# Shaping a nanobody against a carrier domain-containing protein

The target is a carrier domain-containing protein, or one domain of it: MRVSTEELAVLWKEMLGDEADLNTGFIANGGDSLKAVLLADRIFKLTGQELDYLEILEAPDAATLFRTVLAGGRD

The starting nanobody, numbered sequentially rather than by an antibody scheme, is: QVQLVESGGGVVQTGDSLMLSCTVSGHISSSYILGWFRQTPRKQREFVAAILARNGLIIYGNSVKGRFTVSRDNAKNMVYLRMNSLKPEDTAVYFCAVIHLDALGYDLDNERNYWGQGTQVTVSS

In silico complex, binder last:
């Protein structure tokens, strides 16, 4: 099942708030390990992809994370 | 219903190691994390470490990464927290917890979450 960039941006803002910046990282936007786990769980429920919470914490911005998710969603 | 009983707390010196244990009784579905939080007076509970029930992924809070290890023994229904290189800042009441994933962004006192009564760890200078 495919997911869109727009859907991922909604999830990002649900975790971090409506003012969250897509051009900075998850921690820079006020994220922490638990919020990263929650985001990973939401992505899993939406796509079936198991994302490591560290990939979320370590991504330099939302676009880098979204490319990882979109690349894994091929089929 | 889930019941959680912690043990292993105590008074130790800076630099010491300590292992906490938690007996978990009852059924835990795949939608939970199982692990440890800690609390000092007048502060919110701080996340320490947990294991995601769905896949066994281990999750650490930033303040303890590299020093603490969480593990689980499914056959014994136990979860453990090994704490190495303890600092006075680690002094707290440590709680074993089973937290529903949907409750992580909201209220940790949510009715779907289960908490032990806590065990005191005190790290002397």

All structures and binding changes here are computed predictions, not experimental observations.

## CDR3 and CDR1

The first mutant swaps leucine 104 to arginine in CDR3, and its complex with the target is predicted to be far looser than the starting one. Binder Leu104 rests against target Leu34, whereas the arginine mutant cannot be placed reliably on the target. A charge may be unwelcome on that hydrophobic surface. The starting design remains the parent, the best design so far and the basis of the next mutant.

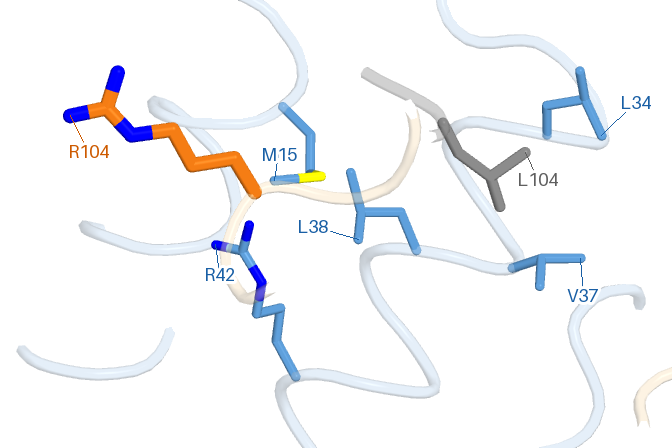
Leucine 104 (gray) to arginine (orange), laid onto the parent's pose, with target Leu34, Val37 and Leu38 (blue). Here and below, any dashes link polar atoms that lie close in one sampled model; some don't hold up in repeat predictions, and the text doesn't count them.

Consider tyrosine 106 to arginine, also in CDR3. Predicted affinity rises relative to the parent. Neither side chain holds a steady contact with the target, so the contacts do not explain the gain. This mutant becomes the parent.

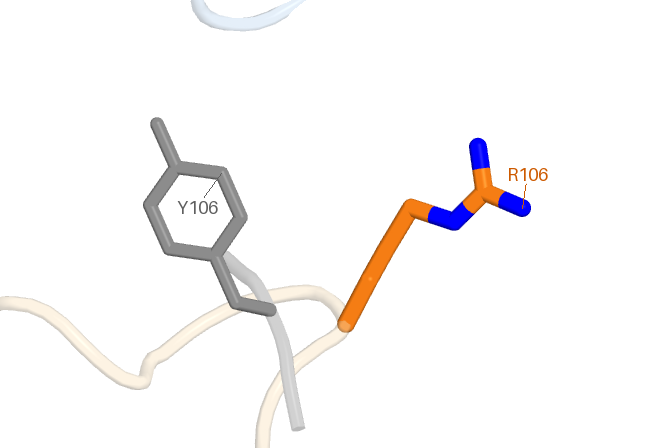
Tyrosine 106 to arginine, with no target residue near enough to draw.

For predicted binding, combining serine 30 to asparagine, isoleucine 33 to valine and leucine 104 to arginine is highly beneficial. In CDR1, position 30 has no lasting contact before or after, while Val33 settles against target Leu34, which Ile33 only grazes. Position 104 leaves target Leu34 and Val37 to lie against target Glu14, a more natural neighbor for a positive charge.

The whole pose shifts. Binder Phe47, Leu52 and Ile59 gain contacts with target Asp32, Val37 and Ser33, respectively. Binder Arg54 releases target Phe44 and Glu50, and binder Asn55 loses its hydrogen bond to that glutamate. No single swap can take the credit, but the contrast with the first mutant suggests that the effect of Arg104 depends on its surroundings. All three swaps are carried forward.

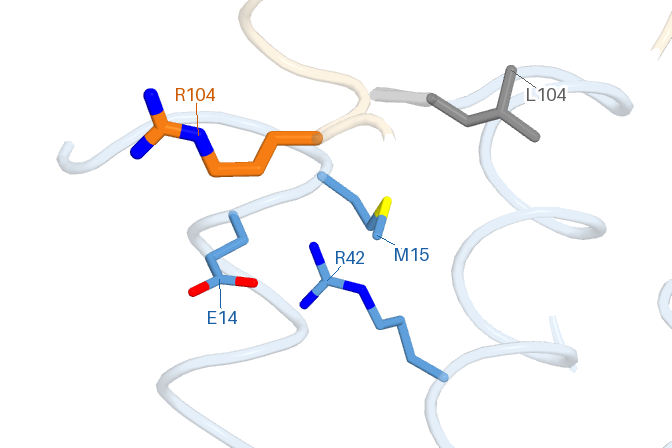
Leucine 104 to arginine, with the old binder laid onto the new pose, beside target Glu14, Met15 and Arg42.

Swapping alanine 103 to leucine, arginine 104 to serine and arginine 106 to serine is expected to make a far looser binder. In the current parent, Arg106 forms backbone hydrogen bonds with target Glu14 and Met15 and a salt bridge with target Asp18. Ser106 merely brushes target Met15 and Lys35. Positions 103 and 104 keep their contacts, so the loss at 106 is a plausible, though unisolated, cause. The parent stays.

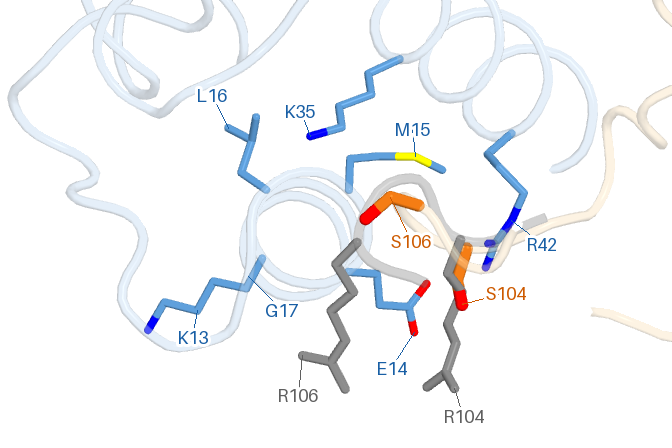
Arginine 106 to serine and arginine 104 to serine, near target Glu14, Met15 and Lys35.

The mutant carrying leucine 101 to valine, arginine 104 to glycine and glycine 105 to alanine falls far short of the parent in predicted binding. Position 101 moves from target Asp41 to Leu38. Positions 104 and 105 both leave target Glu14, with Ala105 trading a backbone hydrogen bond for contact with target Leu34 and Lys35. CDR2 regains its earlier contacts with target Phe44 and Glu50, suggesting a slide toward the old pose. The swaps are dropped.

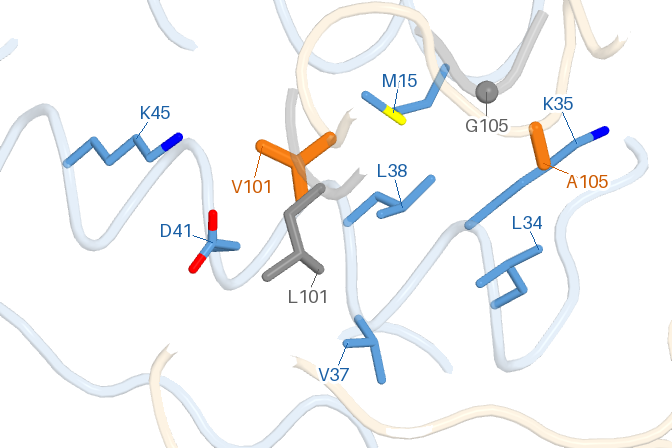
Leucine 101 to valine and glycine 105 to alanine, with target Leu34, Lys35, Leu38 and Asp41.

## Side chains facing the target's helices

With isoleucine 59 to phenylalanine in CDR2, the modelled complex is looser than the parent's. Both side chains touch target Ser33, Leu34, Val37 and Tyr53, but binder Leu52 loses target Val37 and binder Arg104 loses target Glu14. The larger ring may nudge the rest of the interface out of place. Ile59 stays.

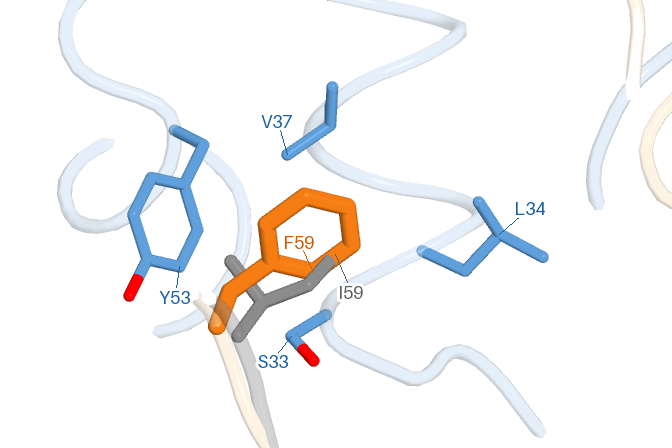
Isoleucine 59 to phenylalanine, among target Ser33, Leu34, Val37 and Tyr53.

Take leucine 101 to histidine in CDR3. Computed affinity drops sharply. Histidine keeps leucine's contact with target Asp41 and adds a hydrogen bond to it. Among the changes elsewhere, however, binder Phe47 leaves target Asp32 and binder Arg106 loses its backbone bond to target Glu14. A new hydrogen bond apparently need not repay the rearrangement that comes with it. The parent is kept.

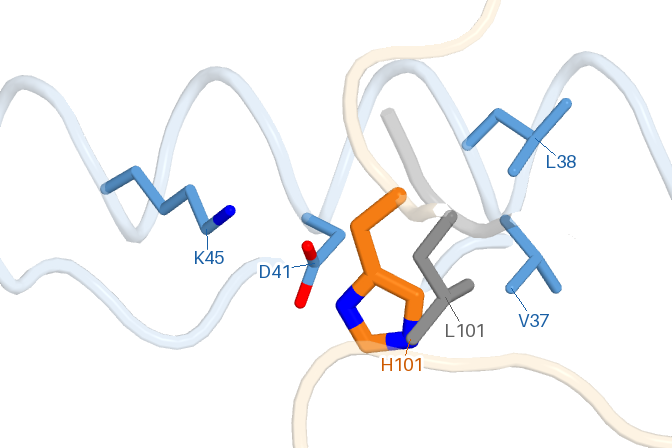
Leucine 101 to histidine, with target Val37, Leu38, Asp41 and Lys45.

For predicted binding, alanine 103 to glycine is harmful. Either residue only skims target Met15, Leu38 and Arg42, so the contacts offer no explanation, although glycine might make the loop more costly to order. Ala103 is retained.

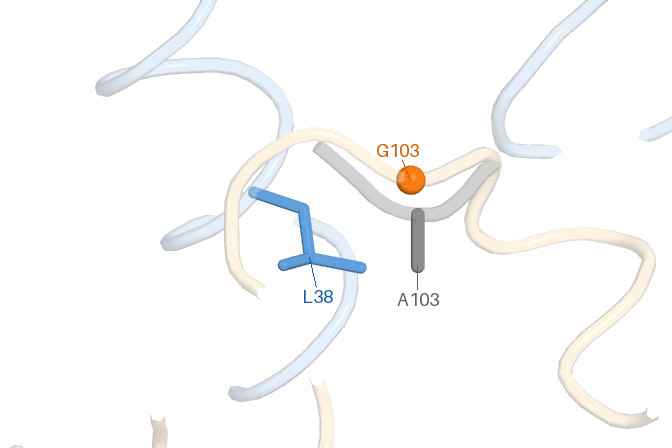
Alanine 103 to glycine, beside target Leu38.

Together, leucine 52 to histidine, leucine 101 to tyrosine and arginine 106 to serine are predicted to loosen binding greatly. In the parent, these positions meet target Val37, Asp41 and the stretch from Glu14 to Asp18, respectively. The mutant has no dependable pose, and the damage cannot be divided among the three sites. It is set aside.

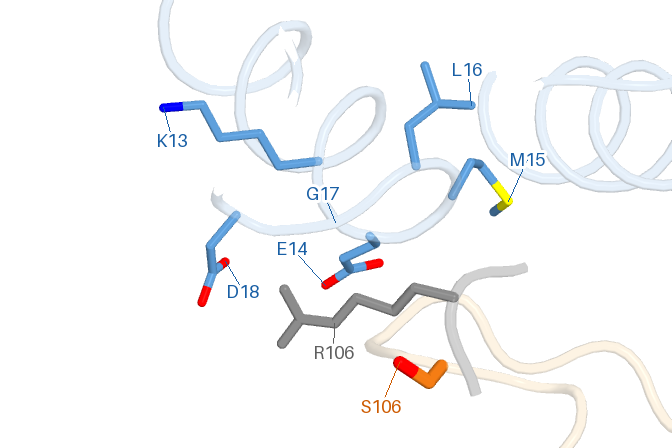
Arginine 106 to serine, laid onto the parent's pose, along target Lys13 to Asp18.

The binder bearing valine 33 to glycine performs far below the parent in modelled binding. Val33 leans on target Leu34, and without this side chain no convincing bound arrangement emerges. Since the swap stands alone, it suggests that this small hydrophobic contact helps seat the nanobody. Val33 stays.

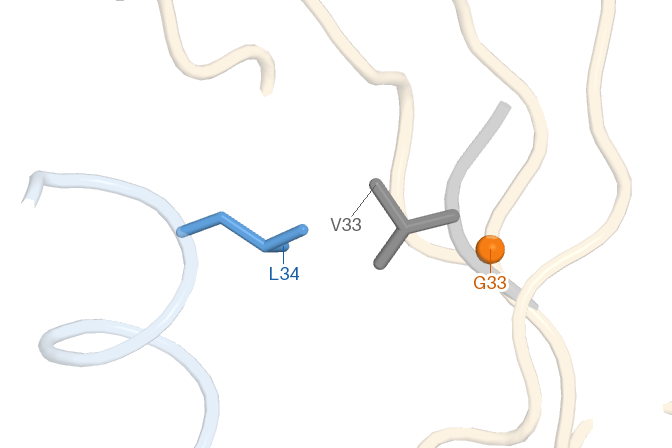
Valine 33 to glycine, next to target Leu34.

The complex with isoleucine 59 to tyrosine, arginine 106 to leucine and leucine 108 to asparagine is expected to be far looser than the parent's. Its geometry is uncertain. The swaps put another ring at 59, remove the charge that pairs with target Asp18, and place a polar group where Leu108 grazes target Leu34 and Leu38. Any could contribute, and none is kept.

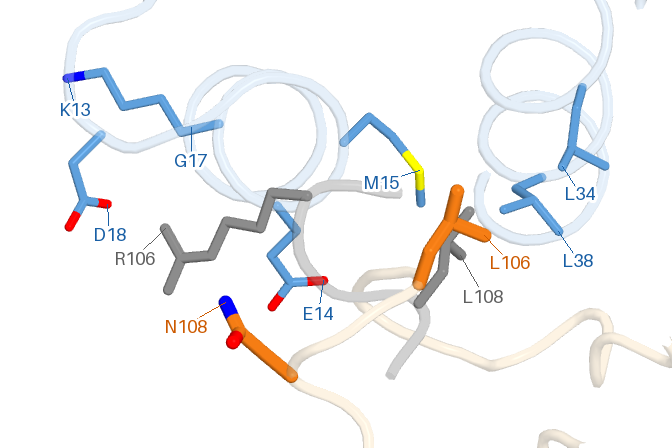
Arginine 106 to leucine and leucine 108 to asparagine, laid onto the parent's pose, with target Glu14, Asp18, Leu34 and Leu38.

## CDR3 at the target's helix end and loop

Consider glycine 105 to serine. Predicted affinity falls far below the parent's. Gly105 bonds backbone to backbone with target Glu14, while serine instead bonds to the backbone of target Met15 and touches target Lys35. Binder Arg106 also loses target Glu14, and binder Tyr60 loses its hydrogen bond to target Ser33. As with the earlier alanine, a side chain here seems to disrupt the close backbone pairing. Gly105 remains.

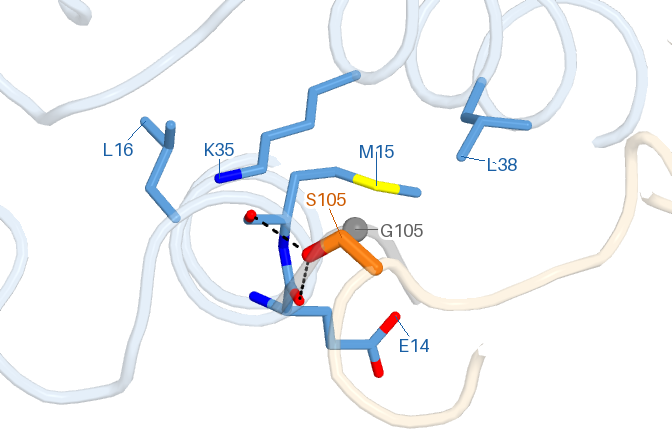
Glycine 105 to serine, with target Glu14, Met15 and Lys35.

For computed binding, arginine 106 to histidine makes little difference. Histidine gives up the salt bridge with target Asp18 but preserves both backbone bonds to target Glu14 and Met15. It also adds a hydrogen bond to that glutamate's backbone and touches target Leu16. Backbone pairing may matter more than charge, or the new contacts may compensate. The parent keeps arginine.

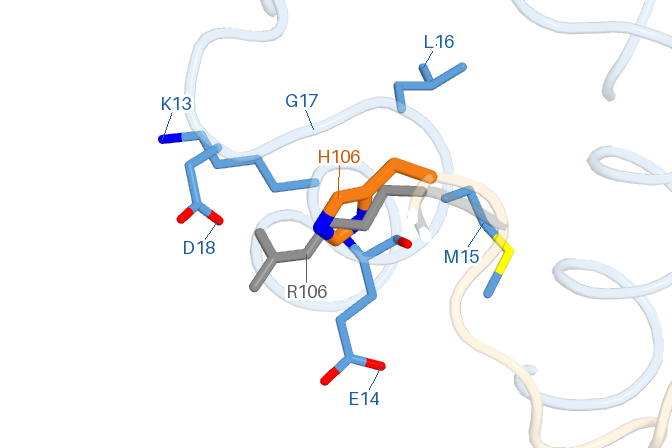
Arginine 106 to histidine, along target Lys13 to Asp18.

## CDR2 and CDR3 across the binding face

Swapping leucine 57 to tyrosine, leucine 101 to histidine and aspartate 102 to tyrosine is predicted to give a much weaker binder. In the parent, Leu57 lies against target Tyr53, and Asp102 forms a salt bridge with target Lys45 despite sitting near the like charge of target Asp41. The mutant has no trustworthy pose. His101 is already unfavorable alone, so the two tyrosines cannot be judged. The parent is unchanged.

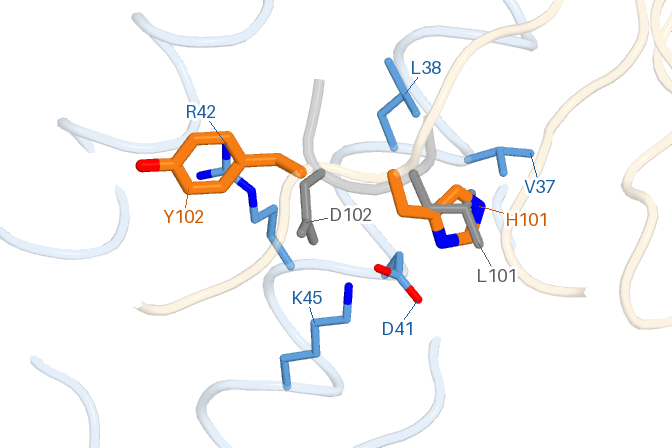
Leucine 101 to histidine and aspartate 102 to tyrosine, laid onto the parent's pose, with target Asp41, Arg42 and Lys45.

The mutant carrying isoleucine 58 to threonine, leucine 101 to methionine and asparagine 110 to glycine outperforms the parent in predicted binding. Positions 58 and 110 make no persistent target contact before or after, and Met101 rests on target Asp41 as leucine does. Flexible, unbranched methionine may fit more comfortably, but the contacts do not reveal which swap helps. All three enter the new parent.

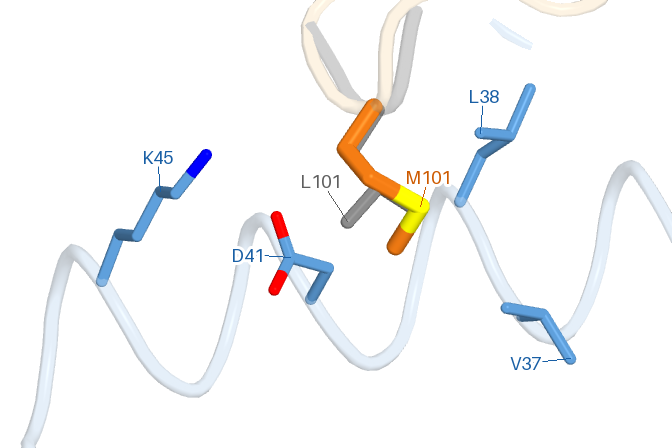
Leucine 101 to methionine, with target Val37, Leu38, Asp41 and Lys45.

With leucine 108 to arginine, the computed complex is far looser than the parent's. Leu108 only lightly touches target Leu34 and Leu38, yet the mutant finds no well-defined pose. A long, charged side chain probably suits this hydrophobic edge poorly, or disturbs the fold of CDR3. Leu108 stays.

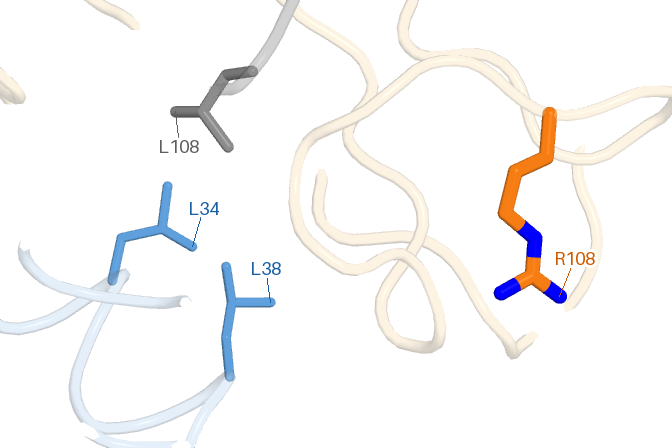
Leucine 108 to arginine, laid onto the parent's pose, beside target Leu34 and Leu38.

Now take valine 33 to proline, leucine 57 to methionine and arginine 104 to threonine. Predicted affinity is greatly lowered. The parent's residues contact target Leu34, Tyr53 and Glu14, respectively, while the mutant's placement is unresolved. Proline could distort the backbone at an already sensitive position, but its effect is not isolated. None of these swaps is adopted.

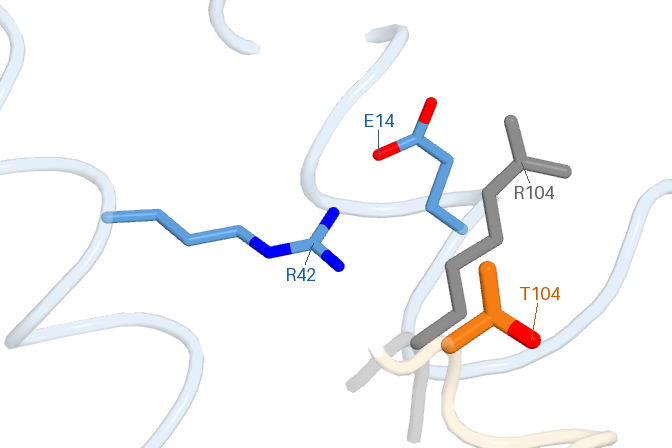
Arginine 104 to threonine, with target Glu14 and Arg42.

Arginine 106 to histidine, now in the parent containing Met101, is essentially neutral for predicted binding. Again the backbone bonds to target Glu14 and Met15 survive, the salt bridge to target Asp18 goes, and a contact with target Leu16 appears. This supports the inference that the salt bridge is replaceable. Arg106 is retained.

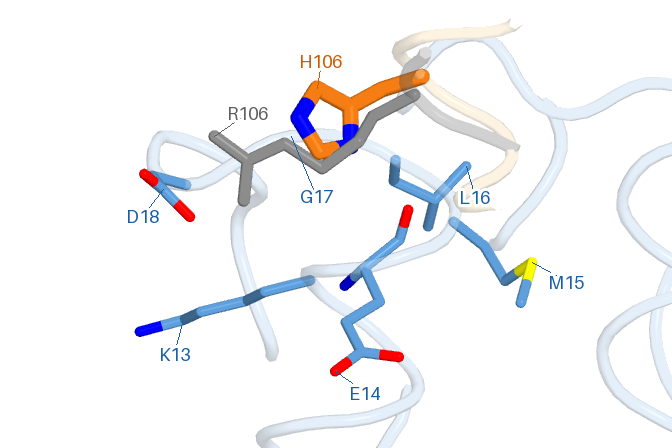
Arginine 106 to histidine, with target Glu14, Met15, Leu16 and Asp18.

## The whole interface

The best design is the parent containing Met101, which is predicted to bind far better than the start. It differs from the start by Asn30, Val33, Thr58, Met101, Arg104, Arg106 and Gly110.

Its sequence is: QVQLVESGGGVVQTGDSLMLSCTVSGHISNSYVLGWFRQTPRKQREFVAAILARNGLTIYGNSVKGRFTVSRDNAKNMVYLRMNSLKPEDTAVYFCAVIHMDARGRDLDGERNYWGQGTQVTVSS

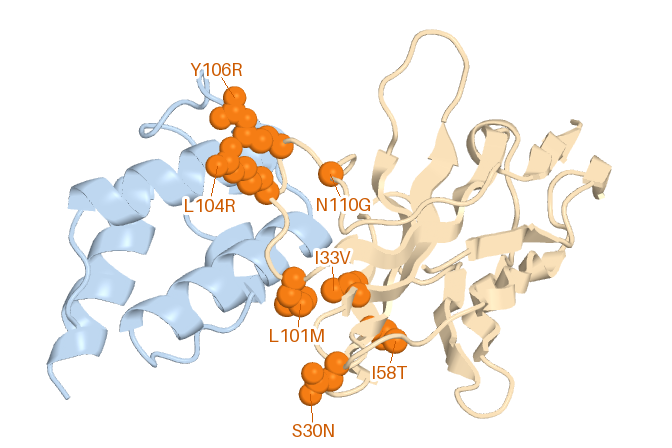
The final complex, with the target pale blue, the binder pale orange and the side chains that differ from the start as orange spheres.

The predictions favor a binder that covers target Leu34, Val37 and Tyr53 with well-fitted hydrophobic side chains. Binder Val33, Leu52, Leu57 and Ile59 provide these, together with framework Phe37 and Phe47. Beside target Asp41, they favor methionine or leucine at binder position 101, with neighboring Asp102 reaching target Lys45.

They also favor pairing the CDR3 backbone with target Glu14 and Met15. This calls for glycine at 105 and arginine or histidine at 106. Binder Arg104 joins this patch, but it appears in an improved design only alongside the CDR1 swaps and Arg106.

The predictions argue against glycine at binder positions 33 and 103, an aromatic ring at 59, histidine at 101, a side chain at 105 and arginine at 108. At this target, an added hydrogen bond appears to be a poor trade when it disturbs the backbone pairing.